User: The target is shikimate kinase from Gammaproteobacteria, and the binder is a 73-residue minibinder.
Target sequence: MHSKIYVYMMIYLIGPMGSGKTTIGKILSSRLKYQFFDTDEAIKKKIGMSISSIFDKQGESGFRIIESQILEELSIKPKSIISTGGGIVLMKENRVIMKNGTCIYLKIDFDEQLKRLANSDDRPLVSKNSDGSIEKTNEAREPFFLDLADIVIDTSKLNENEVTQQIISSLKSKNEN
Starting binder: RRRVELEEQLEAYKTRLKDNEEMIKILEKQLEEAKKLGHYDPDLDKFYKIFKKDYKELYKRYKEIEKEYEEAQ

Computed backbone of the complex, before any changes:
């Protein structure tokens, strides 16, 4: 006897910047008919400032508290796909929330990450890696991503449609079990 | 099972409340110092109002979870 498929599923996209969380999240939300949210966009809308301005004025600790509050507010919205900032996994209270949904880790090779960041229209997020900080950040966060992930997709050599198809296939496999 | 889940949620909310309260205290000191210097910083005031509102909303949801936990006993 099969239980009915769940009516409410929260999907969290986690992973480093440049891994395609927002793009994949939008495509996935269209295909699943879910709401889509991006934590950085929600922060900017709530505060009325850029992420960098919030860091400058309140520091990393202030930003993480704001980010945590945004995640909590979004987590109660049913049938949602949430693209999360890369550092969201650092706070335990965020991991507690995300464990109650389906976490999808969009993994990316460091070299491919740098290419995608360098091609960004916004200019140099790469300038923040002057001391190797992006690579150190990735290494520090990887254990958290892996521990949270219900699904891991390596995006390094896949296009957006291929990533989306692997996600959908993995979601169907988990629901049938 | 449900009790363990609620305990984890309660602890996470306590952490959120504590962190928010500490930021409010930091902002209160910054606003008071700016006032002594004759300066008004609208960004400090904005953050202060945001954290105060967030604390109230977090506290409400914390109390809802606390009630559910007590009923699960």
């Amino acid at each position: 006897m099969h239980s009915k498929i769940y009516v409410y599923m929260m999907i969290y996209l986690i992973g480093p910047m440049g891994s395609g969380k927002t793009t994949i999240g939008k495509i996935l939300s269209s295909r699943l008919k879910y709401q889509f949210f991006d934590t950085d966009e929600a922060i900017k809308k709530k505060i009325g400032m850029s992420i960098s301005s919030i860091f400058d004025k309140q520091g990393e600790s202030g930003f993480r508290i704001i980010e945590s509050q945004i995640l909590e507010e979004l987590s109660i919205k049913p049938k949602s796909i949430i693209s999360t900032g890369g550092g969201i996994v650092l706070m335990k209270e965020n991991r507690v929330i995300m464990k109650n949904g389906t976490c999808i880790y969009l993994k990316i090779d460091f070299d491919e990450q740098l290419k995608r960041l360098a091609n960004s229209d916004d200019r140099p997020l790469v300038s923040k890696n002057s001391d190797g900080s992006i690579e150190k950040t990735n290494e520090a966060r990887e254990p958290f991503f892996l521990d949270l992930a219900d699904i891991v997709i390596d995006t390094s050599k896949l296009n957006e449609n291929e990533v989306t198809q692997q996600i959908i296939s993995s979601l169907k496999s988990k629901n049938e079990n | 099972r449900r009790r363990v889940e609620l305990e984890e949620q309660l602890e996470a909310y306590k952490t959120r409340l504590k962190d928010n309260e500490e930021m409010i205290k930091i902002l209160e000191k910054q606003l008071e110092e700016a006032k002594k210097l004759g300066h008004y910083d609208p960004d400090l005031d904005k953050f202060y109002k945001i954290f105060k509102k967030d604390y109230k909303e977090l506290y409400k949801r914390y109390k809802e979870i606390e009630k559910e936990y007590e009923e699960a006993q």
Every structure and every binding effect discussed here is computed, not measured. The first step is p.Phe51Ile, made on the starting design, which is the running best for now. Phe51 sits on the binder's second helix and packs against the target's Ile65 and Ile66. Describe the change in predicted affinity resulting from p.Phe51Ile.

Reply: Predicted affinity holds about steady, so the mutation isn't carried forward and the starting design remains the running best. Ile51 still packs on the target's Ile66 but no longer on Ile65. A likely reason for the small effect is that one greasy side chain replaces another: isoleucine is smaller than phenylalanine, yet still suits a hydrophobic patch.

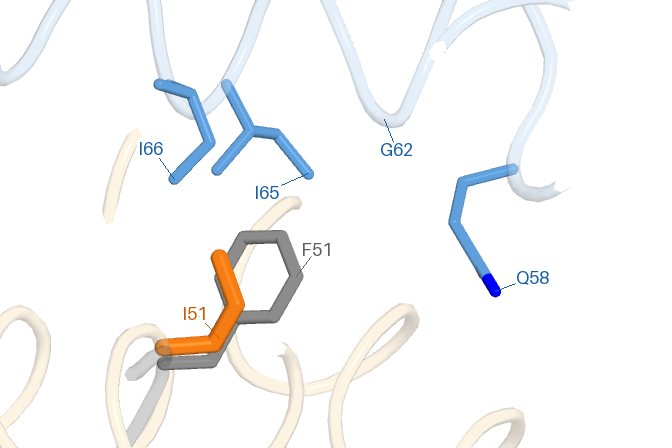
p.Phe51Ile beside the target's Gln58, Gly62, Ile65 and Ile66, with the old side chain in gray, the new one in orange and the target's residues in blue. In every panel, a dashed line is a polar contact in that particular model; the text goes by what most predictions agree on, which may be fewer bonds.

User: Next is p.Ala34Leu, near the end of the binder's first helix. Ala34 has no lasting contact with the target. Could this mutation cost the binder some of its predicted grip?

Reply: Yes, the grip is predicted to loosen, and the running best stays as it was. Leu34 doesn't reach the target either. The one recorded change is at a distance, where the binder's Met23 stops packing on the target's Gly62. The contacts at position 34 don't explain the loss.

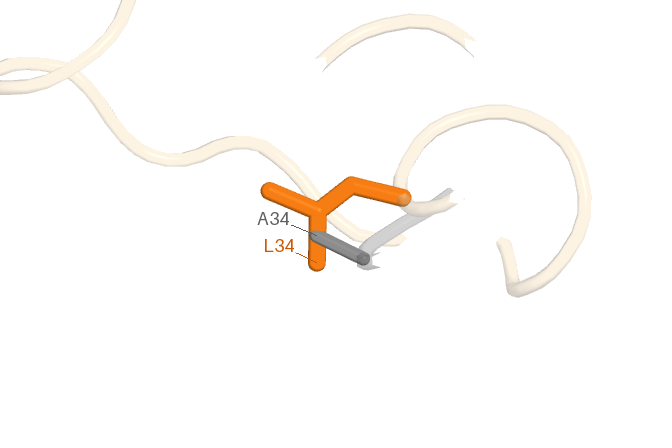
p.Ala34Leu on the binder's first helix, with no target residue close enough to be drawn.

User: Now two mutations together, p.Ala12His/Phe47Ser. Ala12, on helix 1, packs on the target's Glu93 and Val96. Phe47, on helix 2, packs on Ile47, Met49, Lys57, Gln58 and Ile66 of the target. Classify the predicted effect on binding as increased, decreased or unchanged.

Reply: Decreased, and by a large margin, so neither mutation is kept. The model no longer places the binder reliably, which leaves no new contacts to read. Serine is small and polar, so losing the broad hydrophobic contact of Phe47 probably matters, but the pair can't show how much His12 contributes.

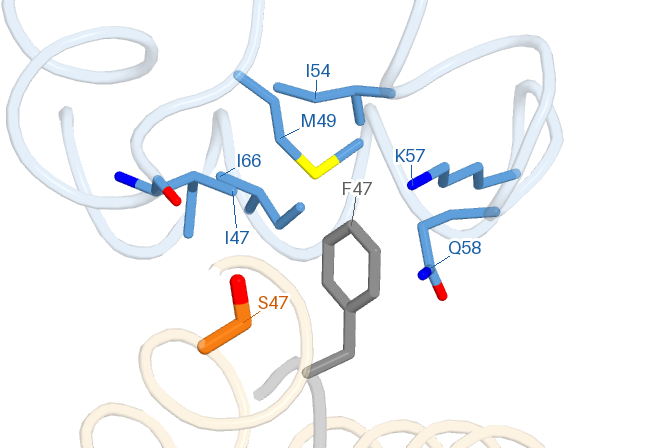
p.Phe47Ser, with Ile47, Met49, Ile54, Lys57, Gln58 and Ile66 of the target.

User: The next step is p.Glu8Ile/Asn20Glu, both on helix 1. Glu8 only grazes the target's Val96, and Asn20 has no steady contact. Would you be able to tell me whether this pair damages the predicted interface?

Reply: Yes, binding is predicted to suffer badly, and the running best doesn't change. Again the variant has no trustworthy docked arrangement. The old contacts were slight at both positions, so they don't explain so large a drop, and nothing separates one mutation from the other.

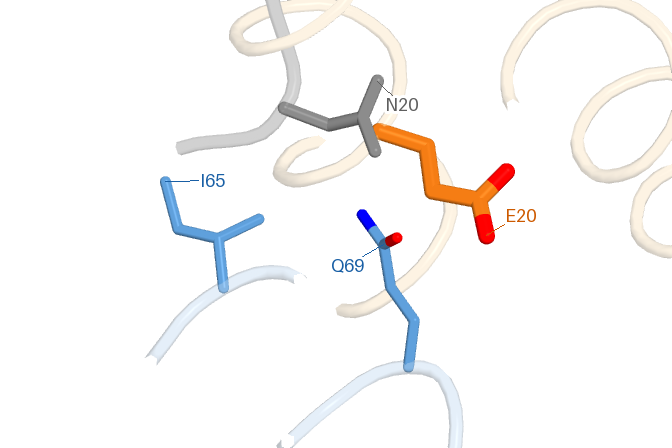
p.Asn20Glu, with the target's Ile65 and Gln69.

User: Then p.Tyr13Leu/Leu44Phe. Tyr13, on helix 1, packs on the target's Glu72 and hydrogen-bonds to it. Leu44, on helix 2, lightly touches Gln58. Any predicted binding penalty?

Reply: Yes, a heavy one, and the pair is dropped. Leu13 keeps only a faint touch on Glu72, while Phe44 brushes Lys57 and Gln58. The binder's Arg16 also changes partners, giving up Ser68, Asn94 and the backbone of Glu93 for Gln69 and a salt bridge with Glu72. Leucine has no hydroxyl with which to replace tyrosine's hydrogen bond, a plausible part of the loss, though the two mutations aren't separated.

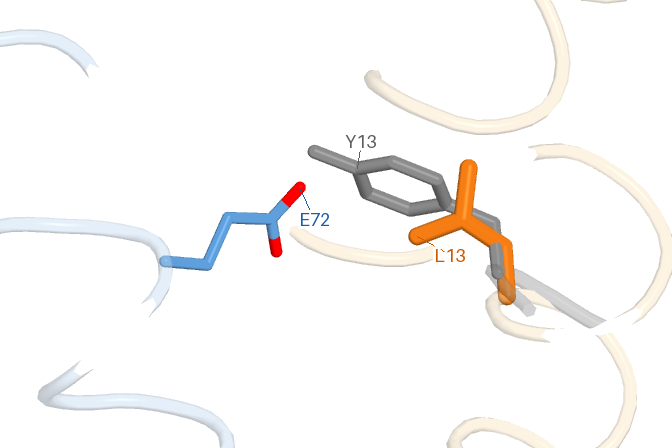
p.Tyr13Leu, with the target's Glu72.

User: A single mutation now, p.Leu58Pro. Leu58 is on helix 2 and packs on the target's Gln69 and Glu72. Would it strengthen how the binder is predicted to grip the target?

Reply: No, it is predicted to weaken the grip severely, so Leu58 stays. No dependable pose emerges for the proline variant. Proline tends to disrupt helices, and position 58 lies within one, so damage to the helix itself is a reasonable inference.

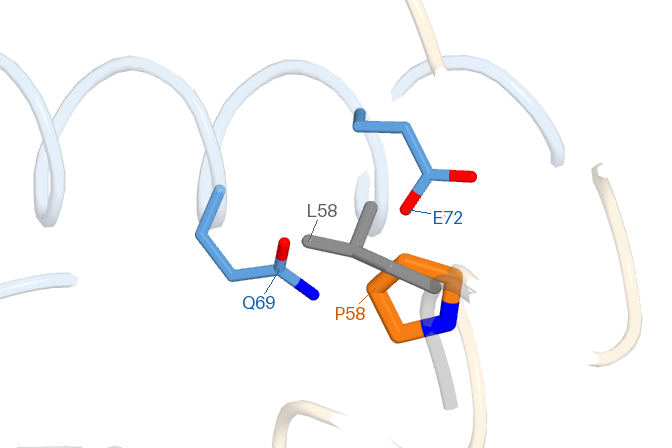
p.Leu58Pro, laid onto the earlier design's pose, with the target's Gln69 and Glu72.

User: The same position changes again in p.Leu58Arg/Arg61His. Arg61, also on helix 2, packs on the target's Glu72 and forms a salt bridge with it. Describe the change in predicted affinity.

Reply: Predicted affinity falls sharply, and the running best is still the starting design. The model can't settle where this variant sits. Histidine is shorter than arginine and often uncharged, so a weaker pairing with Glu72 may contribute. Because Leu58 changes too, the blame can't be assigned.

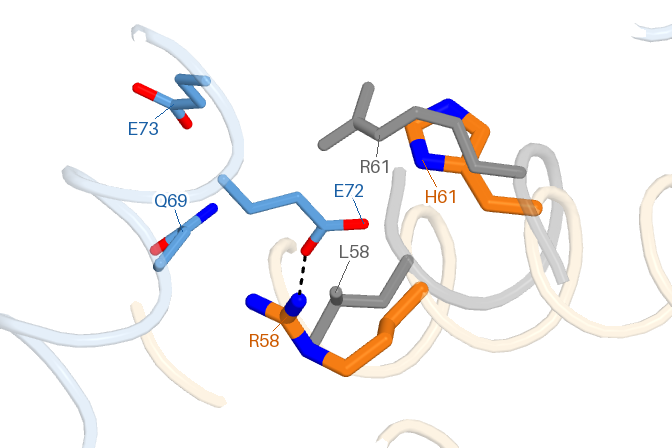
p.Leu58Arg/Arg61His, with Gln69, Glu72 and Glu73 of the target.

User: Next, p.Asp19Lys on helix 1. Asp19 packs on the target's Ile65, but its negative charge lies close to that of the target's Glu93. Could this mutation cost the binder some of its predicted grip?

Reply: No, the grip is predicted to tighten, and plainly so. The design with Lys19 becomes the running best. Lys19 still packs on Ile65, adds Met91, and forms a salt bridge with Glu93. The likely reason is charge: a repulsion gives way to an attraction.

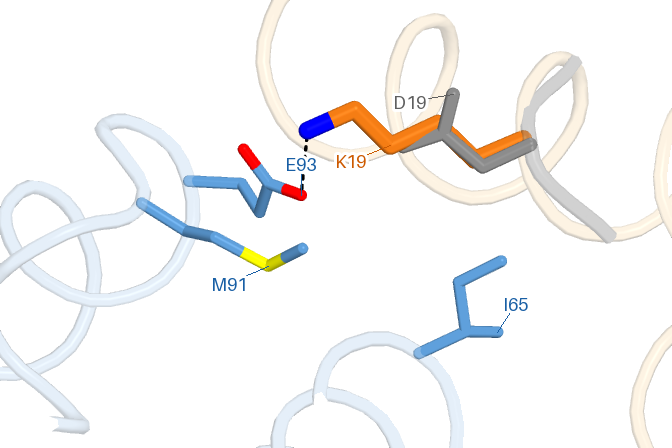
p.Asp19Lys, with the target's Ile65, Met91 and Glu93.

User: With Lys19 in place, the step is p.Leu44Arg/Asp54Pro, both on helix 2. Leu44 lightly touches the target's Gln58. Asp54 forms a salt bridge with Lys46 and packs on Gln69, though it also sits near the like-charged Glu73. Classify the predicted effect on binding.

Reply: Decreased, by a large margin, and the pair isn't carried forward. Arg44 finds no steady contact. Pro54 still packs on Gln69 but has no charge to pair with Lys46, and Arg16 again trades several hydrogen bonds for a salt bridge with Glu72. Losing the Lys46 pairing probably hurts, but the contribution of Arg44 remains unknown.

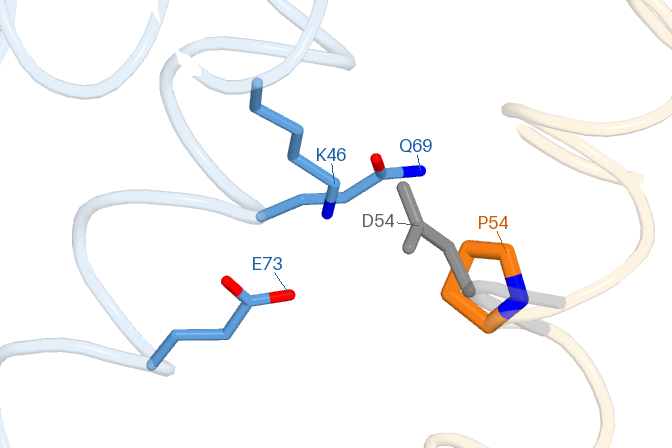
p.Asp54Pro, with Lys46, Gln69 and Glu73 of the target.

User: Now p.Asp43Glu, at the start of helix 2. Asp43 packs on the target's Met49 and Lys57 and makes a salt bridge with Lys57. Would you be able to tell me whether this mutation damages the predicted interface?

Reply: Yes, binding is predicted to suffer, though not drastically, and Asp43 stays. Glu43 keeps the salt bridge and the contact with Met49, but no longer packs on Lys57. Arg16 also loses its hydrogen bonds to Ser68, Asn94 and the backbone of Glu93. The charge is unchanged, so the longer side chain is the likelier source of trouble.

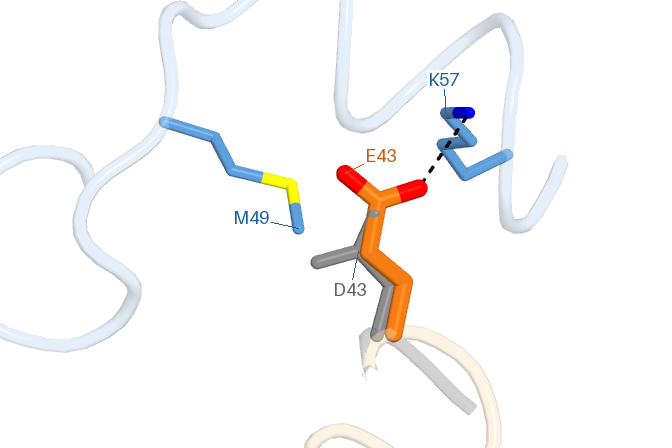
p.Asp43Glu, with the target's Met49 and Lys57.

User: Back to position 58 with p.Leu58Phe, on its own. Leu58 still packs on the target's Gln69 and Glu72. Any predicted binding penalty?

Reply: Yes, a plain one, so leucine is retained. Phe58 packs on the same two residues, and the only listed loss is Arg16's hydrogen bond to Asn94. The contacts at the site don't account for the result. Phenylalanine's greater bulk may simply fit less well.

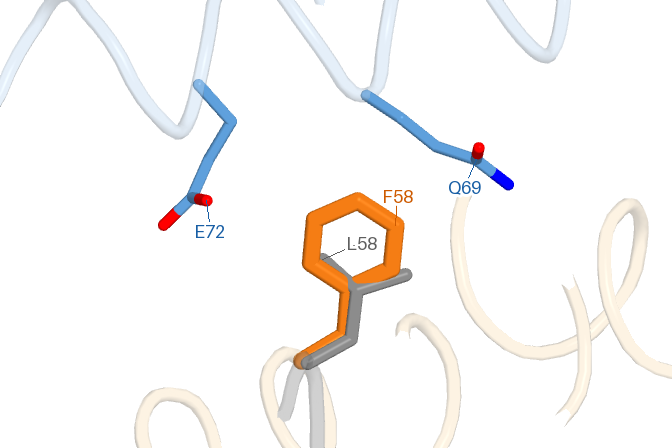
p.Leu58Phe, with Gln69 and Glu72 of the target.

User: Then p.Tyr13Asn/Leu58Thr. Tyr13 packs on and hydrogen-bonds to the target's Glu72, and Leu58 packs on Gln69 and Glu72. Would this pair strengthen the predicted grip?

Reply: No, it is predicted to weaken it greatly, and the running best stands. The binder loses any well-defined placement in the model. Both replacements are smaller and lack the original's large nonpolar surface, so reduced packing around Glu72 is a fair inference. Which mutation does more harm is unclear.

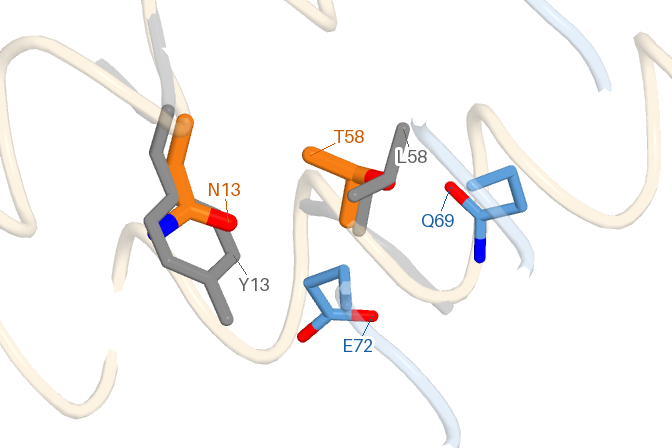
p.Tyr13Asn/Leu58Thr, laid onto the earlier design's pose, with the target's Gln69 and Glu72.

User: Another pair is p.Glu8Ser/Leu58Ala. Glu8 barely meets the target's Val96, while Leu58 has the contacts just described. Describe the change in predicted affinity.

Reply: Predicted affinity drops steeply, and neither mutation is kept. Once more there is no reliable pose to inspect. Alanine is nonpolar like leucine but much smaller, so lost packing at position 58 is a likely factor, with the share due to Ser8 unresolved.

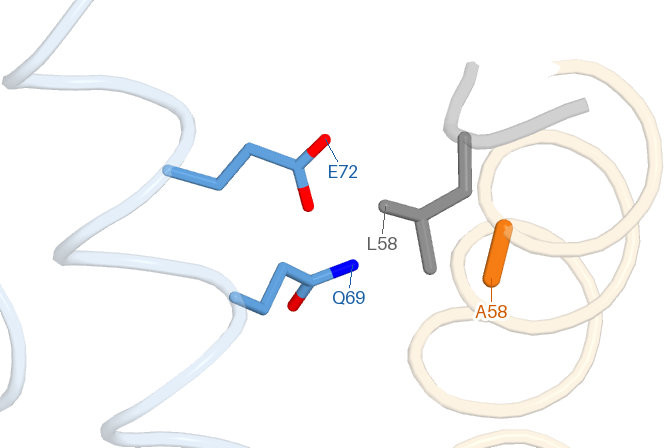
p.Leu58Ala, with Gln69 and Glu72 of the target.

User: The next step is p.Lys46Glu on helix 2. The side chain of the binder's Lys46 hydrogen-bonds to the backbone of the target's Ile47. Could this mutation cost the binder some of its predicted grip?

Reply: Yes, a great deal of it, so the binder's Lys46 remains. Glu46 makes no steady contact with the target. Elsewhere, Arg16 loses its bond to Asn94, and Leu58 no longer packs on Glu72. The reversed charge probably can't stand in for lysine beside that stretch of backbone.

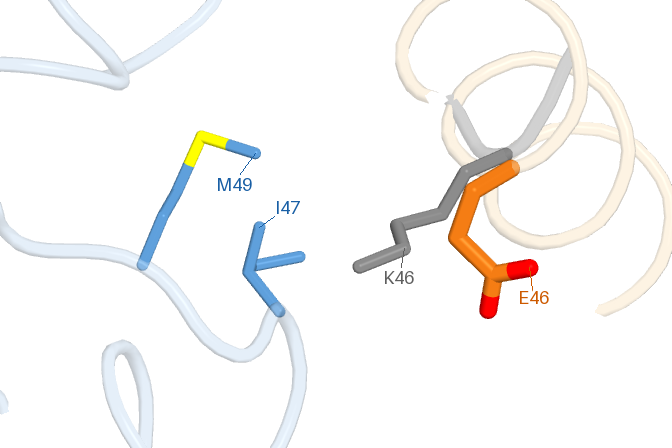
p.Lys46Glu, with the target's Ile47 and Met49.

User: Now p.Arg16Glu, on helix 1. Arg16 hydrogen-bonds to the target's Ser68, Asn94 and the backbone of Glu93, and packs on Glu93 and Ile97. Classify the predicted effect on binding.

Reply: Decreased, again by a large margin, and Arg16 is kept. The model gives no dependable position for the variant. Glutamate would bring negative charge to a site near the target's Glu72 and Glu93, so repulsion is a likely cause.

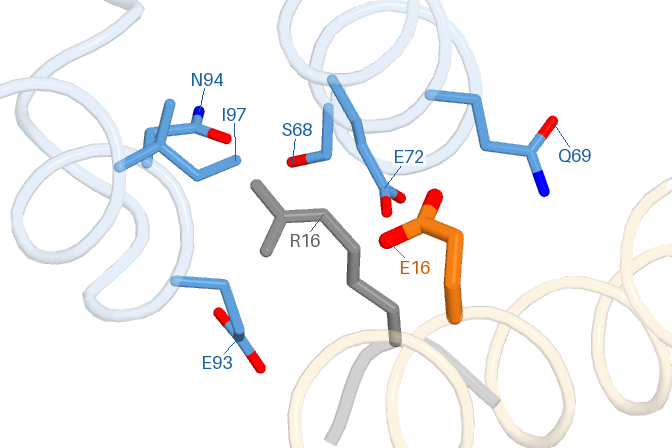
p.Arg16Glu, with Ser68, Gln69, Glu72, Glu93, Asn94 and Ile97 of the target.

User: Next, p.Gln9His/Asp43Ser. Gln9, on helix 1, lightly touches the target's Val96 and Asn100. Asp43 packs on Met49 and Lys57 and has its salt bridge with Lys57. Would you be able to tell me whether this pair damages the predicted interface?

Reply: No, it is predicted to benefit binding plainly, and both mutations join Lys19 in the running best. His9 hydrogen-bonds to Asn100. Ser43 gives up the salt bridge and Met49 but still packs on Lys57, and the binder's Glu8 now packs on Val96. The new polar contact at His9 may help offset what Ser43 loses, but the pair doesn't reveal each mutation's share.

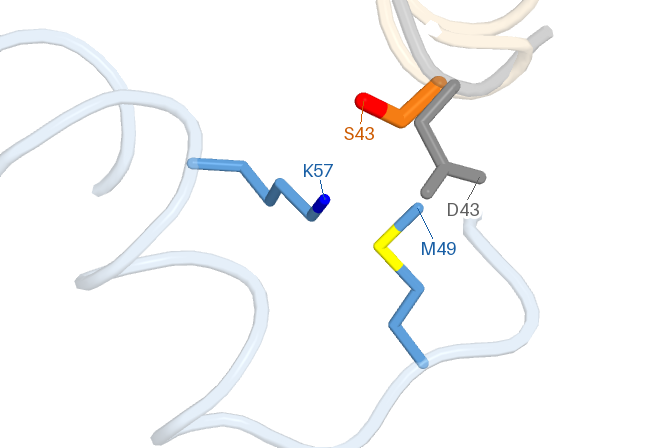
p.Asp43Ser, with the target's Met49 and Lys57.

User: Which design is the best overall?

Reply: It is this last one, with p.Gln9His, p.Asp19Lys and p.Asp43Ser, and it is predicted to bind better than the starting design.
Final binder: RRRVELEEHLEAYKTRLKKNEEMIKILEKQLEEAKKLGHYDPSLDKFYKIFKKDYKELYKRYKEIEKEYEEAQ

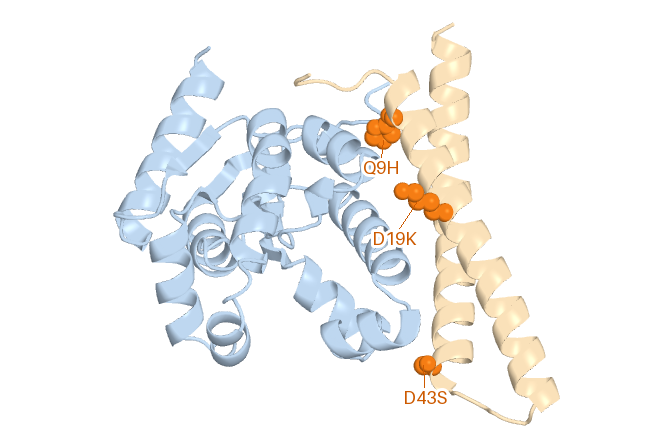
The whole final complex, with the target in pale blue, the binder in pale orange and the side chains that differ from the start as orange spheres.

User: What does this target want from a binder?

Reply: The predictions favor two helices that combine a greasy center with well-matched charges. On helix 2, Phe47 and Phe51 cover the hydrophobic area around the target's Ile47, Ile65 and Ile66. Position 51 tolerates isoleucine; serine at 47 fails alongside a second mutation, so a large nonpolar side chain is the safer choice there.

Position 58 favors leucine. Proline and phenylalanine each do worse alone, and arginine, threonine and alanine all fail in pairs. Keeping the same contacts isn't enough, as phenylalanine shows.

Around the target's acidic Glu72 and Glu93, positive charge is favored. Lys19 is the clearest gain, and Arg16 should not become glutamate. Arg61 pairs with Glu72, and Tyr13 hydrogen-bonds to it; both look worth keeping, though their replacements were tested only in pairs. The binder's Lys46 should also stay, since glutamate there loses the contact with the backbone of Ile47.

Negative charge belongs opposite the target's lysines. Asp54 faces Lys46, though its loss was tested only with another mutation. Near Lys57, position 43 favors a short side chain: glutamate is worse, while serine is accepted together with His9. In the final model, the binder's Asp41 forms a salt bridge with Lys57, so that lysine still has a partner.

What to avoid is proline within helix 2, acidic side chains facing Glu72 or Glu93, and small replacements for the large packing residues. Positions with little contact aren't automatically free to change either: leucine at position 34 is predicted to weaken binding without touching the target.